Designing a minibinder for a Gfo/Idh/MocA-like oxidoreductase domain

This site mixes nonpolar side chains with charges and exposed backbone, so a binder must cover oily surface while replacing the water it strips from polar groups. The target is a Gfo/Idh/MocA-like oxidoreductase N-terminal domain-containing protein from Bacteria candidate phyla, and the binder is a helical protein of 72 residues. All structures, and all verdicts on whether binding rises, falls or holds, are computed rather than measured.

Target sequence: MTLYRAAVIGCGRIGSTIDDEQVNKPQFRYPWAHAPAYIEAKGVELVAGADLATDRLRDFKQRWSVNALYTDYQQMLAQEQLDIVSITTRPKERAEIVIATAESGGVKAIYATKPMCVSLAEADAMIEACRQHGVILAIACHKNWSP

Starting binder: HLIKFVIKFIIFAIFLKEDPKLSDEEFEKIMKELKEMAKKFSDDSEDSKEDYKFMLKQMEENFEDQFKKKKQ

The predicted pose of the binder on its target:
Amino acid sequence: MTLYRAAVIGCGRIGSTIDDEQVNKPQFRYPWAHAPAYIEAKGVELVAGADLATDRLRDFKQRWSVNALYTDYQQMLAQEQLDIVSITTRPKERAEIVIATAESGGVKAIYATKPMCVSLAEADAMIEACRQHGVILAIACHKNWSP
Amino acid sequence: HLIKFVIKFIIFAIFLKEDPKLSDEEFEKIMKELKEMAKKFSDDSEDSKEDYKFMLKQMEENFEDQFKKKKQ
Repeated sequence: MTLYRAAVIGCGRIGSTIDDEQVNKPQFRYPWAHAPAYIEAKGVELVAGADLATDRLRDFKQRWSVNALYTDYQQMLAQEQLDIVSITTRPKERAEIVIATAESGGVKAIYATKPMCVSLAEADAMIEACRQHGVILAIACHKNWSP
Repeated sequence: HLIKFVIKFIIFAIFLKEDPKLSDEEFEKIMKELKEMAKKFSDDSEDSKEDYKFMLKQMEENFEDQFKKKKQ
């Protein structure tokens, strides 16, 4: 069984901290953020995180015991051998980051949050970059509550 | 919940793509399991239905280039 290396770009609410906002939410039953979901999943290890804000990176390190932290996601892509990359940044930046991640080589899958992008042209570009580089592009909605 | 299952979906998809020597039986079993998972969670939420449909389409396109023996 191969242990895949995962990273999160965007260490804010959806990437890391949103589960704190739910009163009495069991930590281990319904991870709503990407980082704890990688921690819970089998076959994958969360190894790195990227965010422009250093306070978010410091919090990310403390929460998830991740030591490979970057303010420049492209540096993370160049220095880490990543298989799966979650992109939870704001929609304005998302297409650029998805395309750069797909073009970095070696990444096998990208997990992007909705909305996918701000235009149909950006959506087409993201899909084509992933197709050209053999990258699986996964997109999912988030829900705040689940029984 | 949804994120946990999407990550599991991704891991299976990567595994299928990287092991081109899977037997026909192993391949069909894994594809059946992935389709059943996608159907189960698309029934949970209308928001999830298009996400799972898109992921399955992505996987089929990726495997088409590497596996000419996919189900037809």

Substitutions are always in the binder. Each mutant is made from, and compared with, the parent sequence, meaning the best design so far.

Problem. Tag the predicted binding of the I3V, E18D mutant: better, worse or tie.

Solution. Tie, so the parent sequence stays. In helix 1, the smaller V3 trades target W32 and A33 for A37 while keeping H34 and Y111. D18 retains the salt bridge to target K108 but no longer rests against it. Both shortenings appear tolerable together.

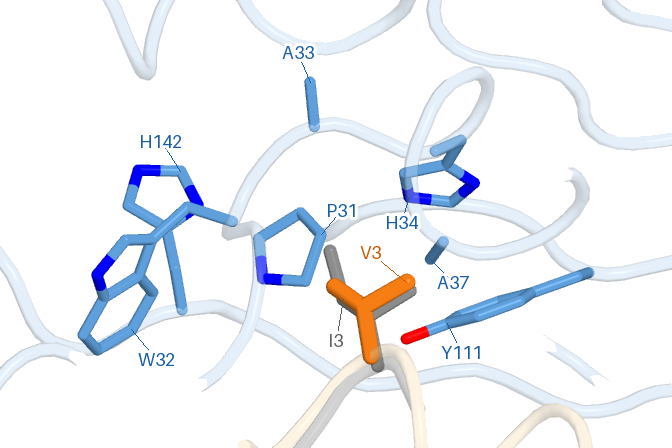
I3V near target W32, A33, H34, A37 and Y111, with the old side chain gray, the new one orange and target residues blue. Each close-up shows one of several predicted models, with close polar atoms joined by dashes; the text counts only contacts that most of the models share.

Problem. Do I3P and N62T improve predicted binding?

Solution. Yes, predicted binding goes up, and both are carried forward. P3 keeps target W32, H34 and Y111 and gives up A33, while position 62 in helix 3 has no lasting contact before or after. Proline often suits the first turn of a helix and may steady it against these aromatic rings, but neither substitution is tested alone.

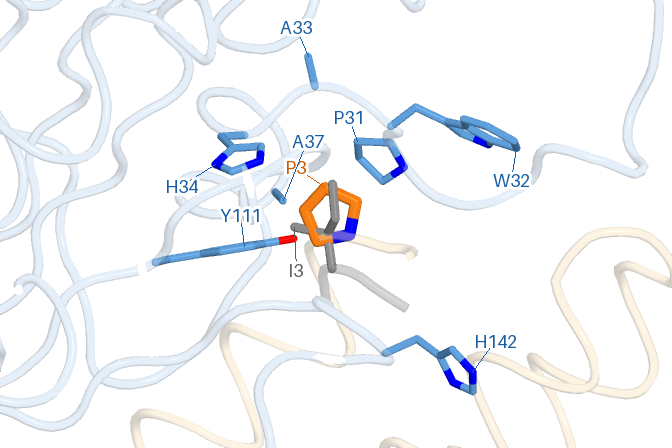
I3P among target P31, W32, A33, H34 and Y111.

Problem. Pick the word for predicted binding with F9W, K40M and Q58M: stronger or weaker?

Solution. Weaker, and none is kept. None of the original residues has a steady target contact here. W9 in helix 1 now lies against target I136 and A138, M58 in helix 3 grazes target L137, and M40 in helix 2 stays clear. These added contacts do not explain the decline.

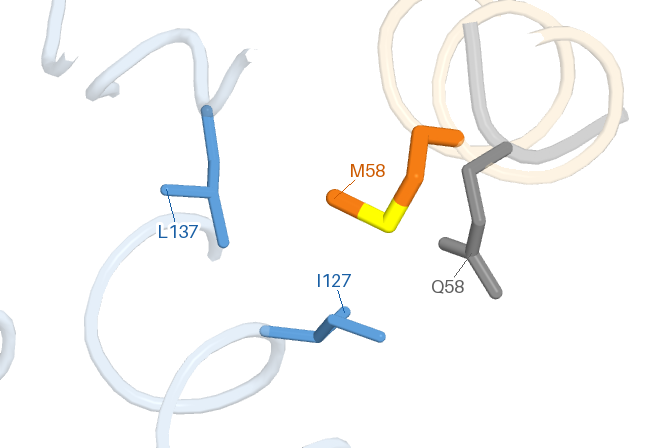
Q58M near target I127 and L137, with the old binder laid onto the new pose.

Problem. Could you assess whether H1S, K4Q and K53N make a better or a worse predicted binder?

Solution. A better one, and all three join the parent sequence. The binder's first residue leaves target A140 for the loop at R29, Y30 and P31, hydrogen bonding to the backbone of target F28 and P31. In helix 1, Q4 replaces a salt bridge to target E40 with a hydrogen bond and moves from target Y30 to P31. Position 53 in helix 3 stays off the interface, while binder Q58 gains a hydrogen bond to the backbone of target I139. A small serine may let the terminus nestle into the loop, though the credit cannot be divided.

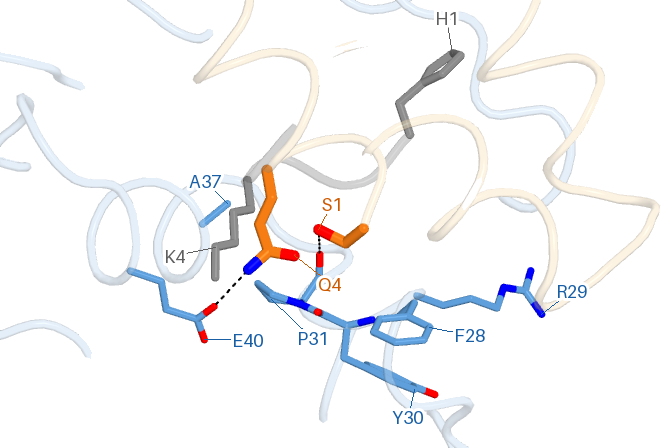
H1S and K4Q near target F28, R29, Y30, P31 and E40, with the old binder laid onto the new pose.

Problem. Tag the prediction for I11V with D51N: better, worse or tie.

Solution. Worse, so both are dropped. V11 in helix 1 keeps target Y4 but no longer reaches V44. N51 in helix 3 loses target H142 and adds a hydrogen bond to the backbone of C141. Poorer nonpolar filling is a plausible cause, as is removing the aspartate's charge.

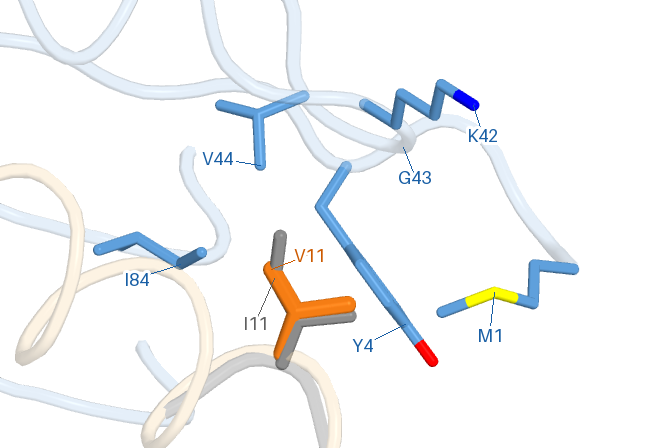
I11V near target M1, Y4, V44 and I84.

Problem. Are F15E, F41R and Q58N expected to improve binding?

Solution. No, the mutant is predicted to bind worse and is set aside. E15 in helix 1 leans more fully on target Y4, R41 in helix 2 loses the phenylalanine's contact with target F28, and N58 bonds to the backbone of target L137 instead of I139. Any of these could contribute.

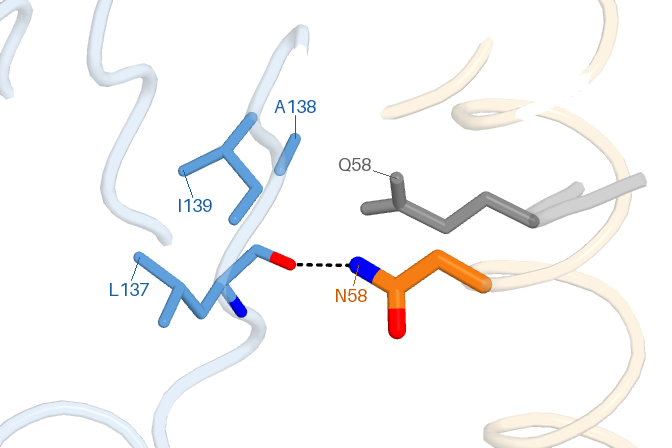
Q58N beside target L137, A138 and I139.

Problem. Which word fits modelled binding with F15W, F41Y and Q58W: stronger or weaker?

Solution. Neither; it is about equal, and the parent sequence stands. Position 15 still only brushes target Y4, Y41 loses target F28, and W58 loses the bond to target I139. The contacts do not explain the tie, which suggests that these interactions are dispensable in some settings.

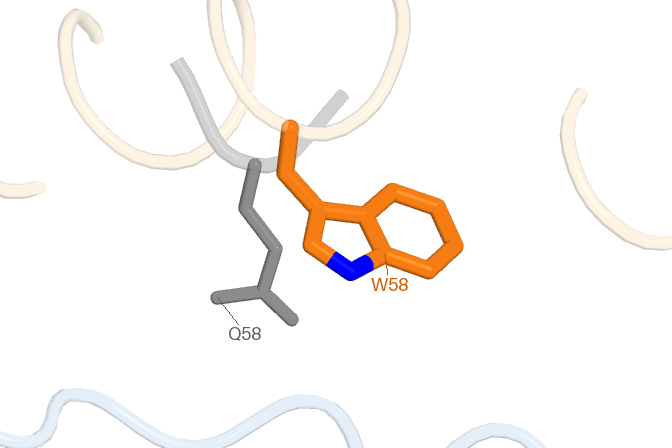
Q58W with the old binder laid onto the new pose and no target residue close enough to draw.

Problem. Would you expect K40E, F41M and Q58N to give a better or a worse binder?

Solution. A worse binder is predicted, so none is retained. Binder K40 and F41 both rest on target F28 in the parent sequence, and neither replacement does. N58 also loses the bond to target I139. The cost cannot be apportioned between helices 2 and 3.

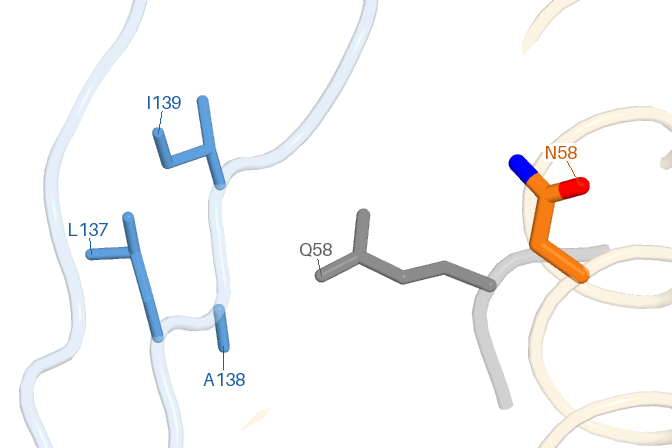
Q58N and the target strand residues L137, A138 and I139.

Problem. Tag computed binding with V6A, A13L and F41M: better, worse or tie.

Solution. Worse, and the parent sequence is unchanged. In helix 1, A6 still meets target Y111 and L13 still meets target I136, while M41 loses target F28. Alanine may cover the tyrosine poorly, or leucine may crowd a space suited to alanine, but neither idea is tested separately.

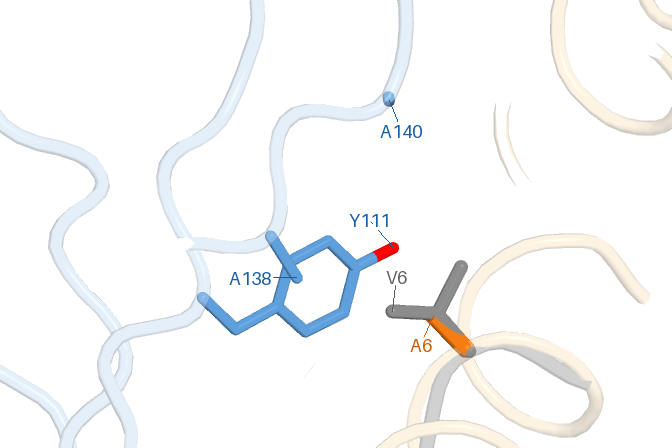
V6A near target Y111, A138 and A140.

Problem. Does Q4V raise predicted binding?

Solution. No, predicted binding falls, and Q4 stays. Valine touches target P31, A37 and E40, but cannot donate the hydrogen bond that glutamine gives E40. Since the earlier lysine also paired with that carboxylate, this position probably prefers a polar partner for it over extra nonpolar contact.

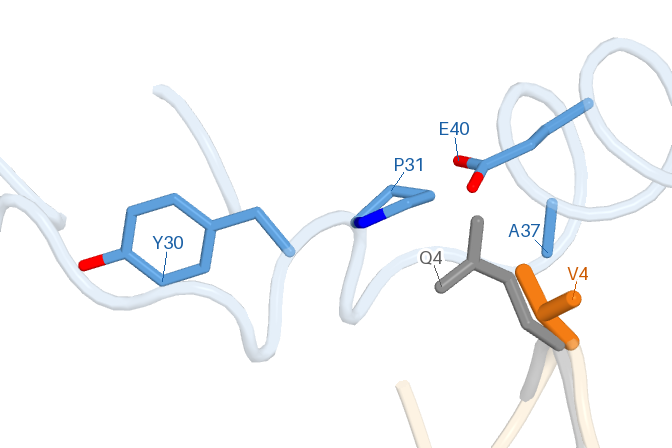
Q4V beside target Y30, P31, A37 and E40.

Problem. Pick the word for the I10L mutant's predicted binding: stronger or weaker?

Solution. Stronger, and L10 is carried forward. In the middle of helix 1, it keeps target A109, Y111 and A138 and loses I84, so the contacts alone do not explain the gain. Leucine branches farther from the backbone and favors helices more than isoleucine, which may give an easier fit against the target's strands.

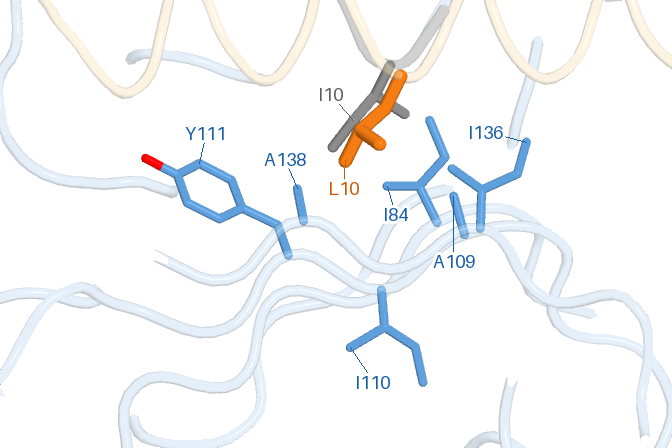
I10L among target I84, A109, Y111, I136 and A138.

Problem. Could you judge whether S1E, V6L and F15V make a better or a worse predicted binder?

Solution. A worse one, and it is discarded. E1 leaves target P31 and W32 to hydrogen bond with Y111. L6 remains on target Y111, and position 15 still skims target Y4. The whole binder shifts, with F54 losing target C141 and M55 losing target A138 and A140. Larger residues at positions 1 and 6 may displace helix 3 indirectly.

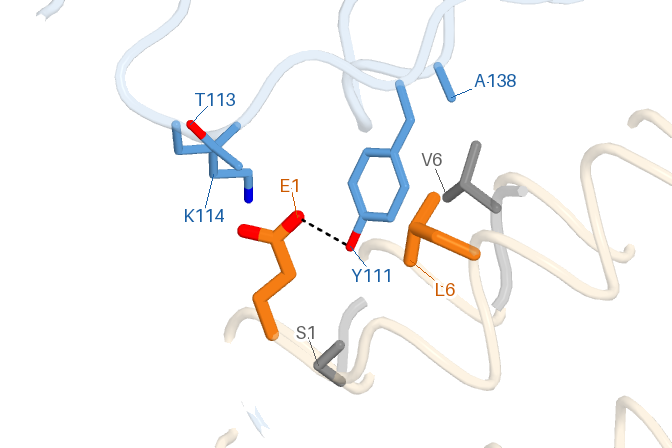
S1E and V6L near target Y111, T113, K114 and A138, with the old binder laid onto the new pose.

Problem. Tag the prediction for Q58N with Q66A: better, worse or tie.

Solution. Worse by a large margin, so neither is kept. In helix 3, N58 exchanges the bond to target I139 for a faint touch on L137, and A66 loses a marginal contact with target I136. The hydrogen bond looks like the greater loss, but this pair cannot establish that.

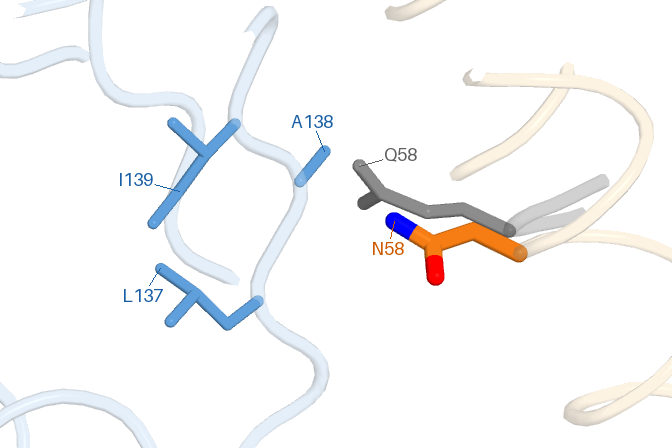
Q58N alongside target L137, A138 and I139.

Problem. Do L10I and I14Y improve modelled binding?

Solution. No, modelled binding is far worse, and the parent sequence stays. I10 regains target I84 but loses Y111. One helical turn along, Y14 keeps target Y4 and K108 but loses I84 and A109, and binder E18 loses its salt bridge to target K108. Tyrosine may be too bulky here, although the mutant also reverses a favorable substitution.

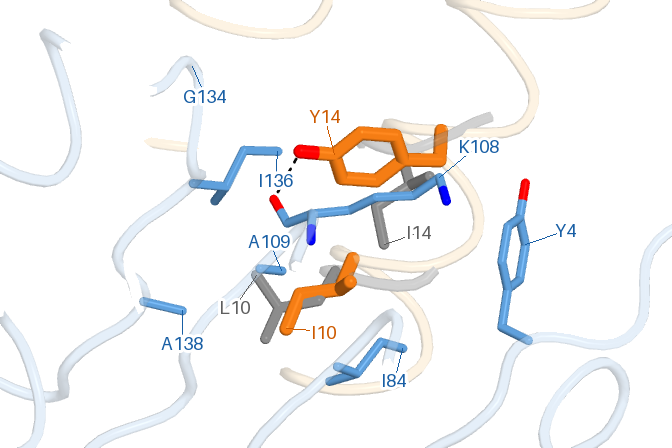
I14Y and L10I near target Y4, I84, K108, A109 and A138.

Problem. Which word fits predicted binding with Q58N alone: stronger or weaker?

Solution. Much weaker, so Q58 remains. Asparagine has the same amide but one methylene less, and it misses the backbone of target I139. Binder F54 also loses target C141, and binder M55 loses target A138 and A140. Because the earlier W58 mutant tied without the hydrogen bond, the penalty may reflect a wider loosening of helix 3 with asparagine.

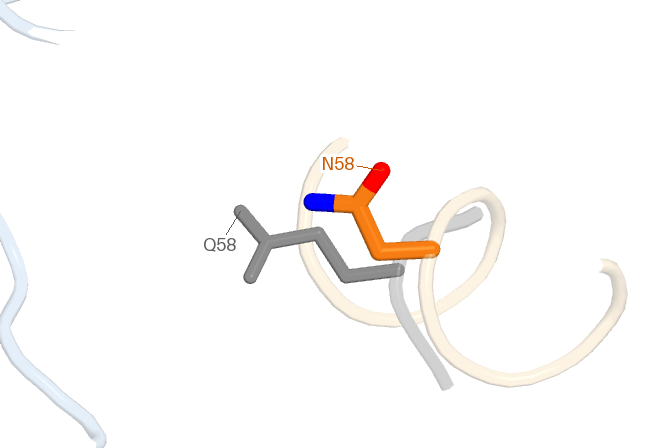
Q58N with the old binder laid onto the new pose and no target residue near enough to show.

Problem. Would you expect S48D and F63M to give a better or a worse binder?

Solution. A better binder is predicted, and both helix 3 substitutions are adopted. D48 lightly touches target R29, where serine had no steady contact, and position 63 remains off the interface. Binder S1 now rests on target P31, and binder F12 on target M1. Attraction between aspartate and arginine may help, but its effect is not isolated.

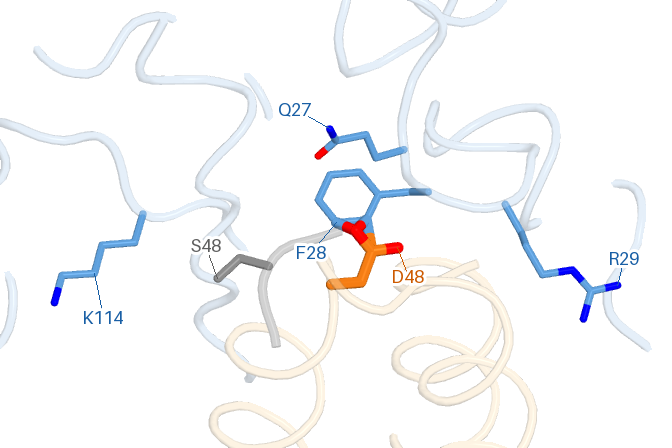
S48D near target Q27, F28, R29 and K114.

Problem. Tag computed binding with E18D and Q58N: better, worse or tie.

Solution. Worse, and both are dropped. D18 again keeps the salt bridge to target K108 without glutamate's packing. N58 only brushes target L137, A138 and I139, with no hydrogen bond. Q58N is the likelier cause, given its result alone and the earlier tie involving E18D.

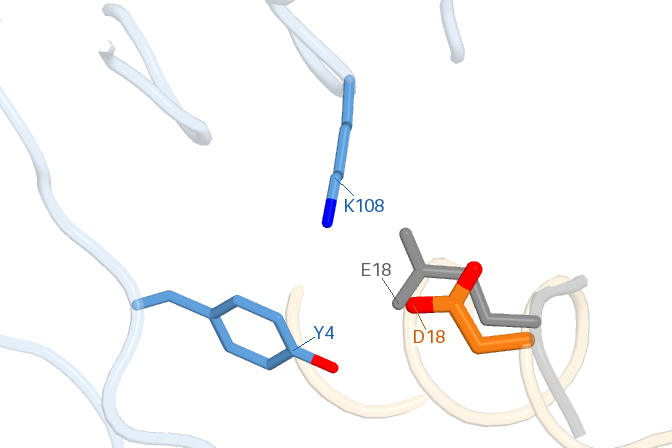
E18D beside target Y4 and K108.

Problem. Do F54W and Q58N raise predicted binding?

Solution. No, predicted binding drops sharply, and neither is kept. W54 in helix 3 lies on target C141 as phenylalanine does, while N58 loses target I139 and binder M55 loses target A138. The larger ring apparently fails to offset the asparagine.

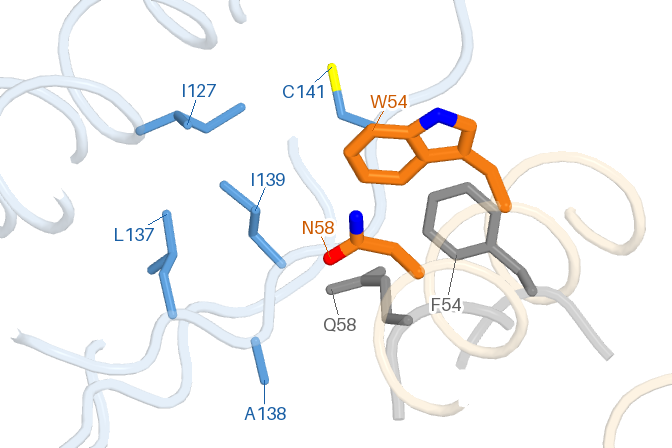
F54W and Q58N near target L137, A138, I139 and C141.

The best design overall carries H1S, I3P, K4Q, I10L, S48D, K53N, N62T and F63M. It is predicted to bind far better than the start, with a confidently modelled interface.

Final binder: SLPQFVIKFLIFAIFLKEDPKLSDEEFEKIMKELKEMAKKFSDDSEDDKEDYNFMLKQMEETMEDQFKKKKQ

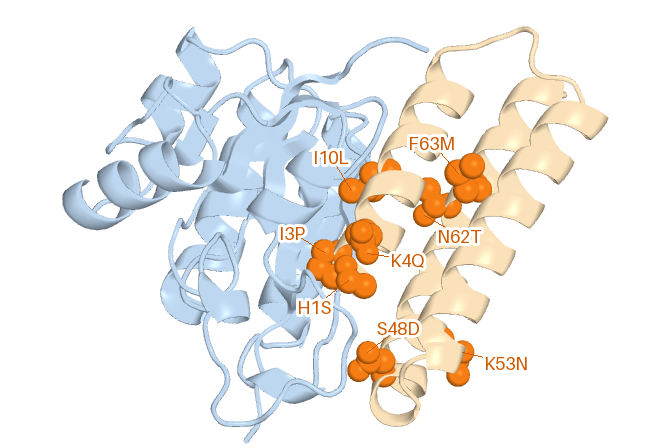
The final complex, with the target pale blue, the binder pale orange and side chains that differ from the start as orange spheres.

The predictions favor a binder whose first helix presents a closely fitted aliphatic face. Binder V6, I7 and L10 surround target Y111, I11 and I14 cover target Y4 and its neighbors, and A13 meets target I136. Leucine is preferred to isoleucine at position 10. At the helix's start, the favored designs set compact S1 and P3 against the target loop around P31 and W32.

Around this face, the predictions favor polar partners: a hydrogen bond donor at position 4 for target E40, an acid at 18 for target K108, and glutamine at 58 for the backbone of target I139. Binder F54 and M55 add nonpolar cover nearby, and an acid at 48 may suit target R29. The clearest things to avoid are valine at 4 and asparagine at 58. Shrinking positions 6 or 11, enlarging 6, 13 or 14, and placing glutamate at 1 also look unfavorable, though that evidence comes only from combined substitutions.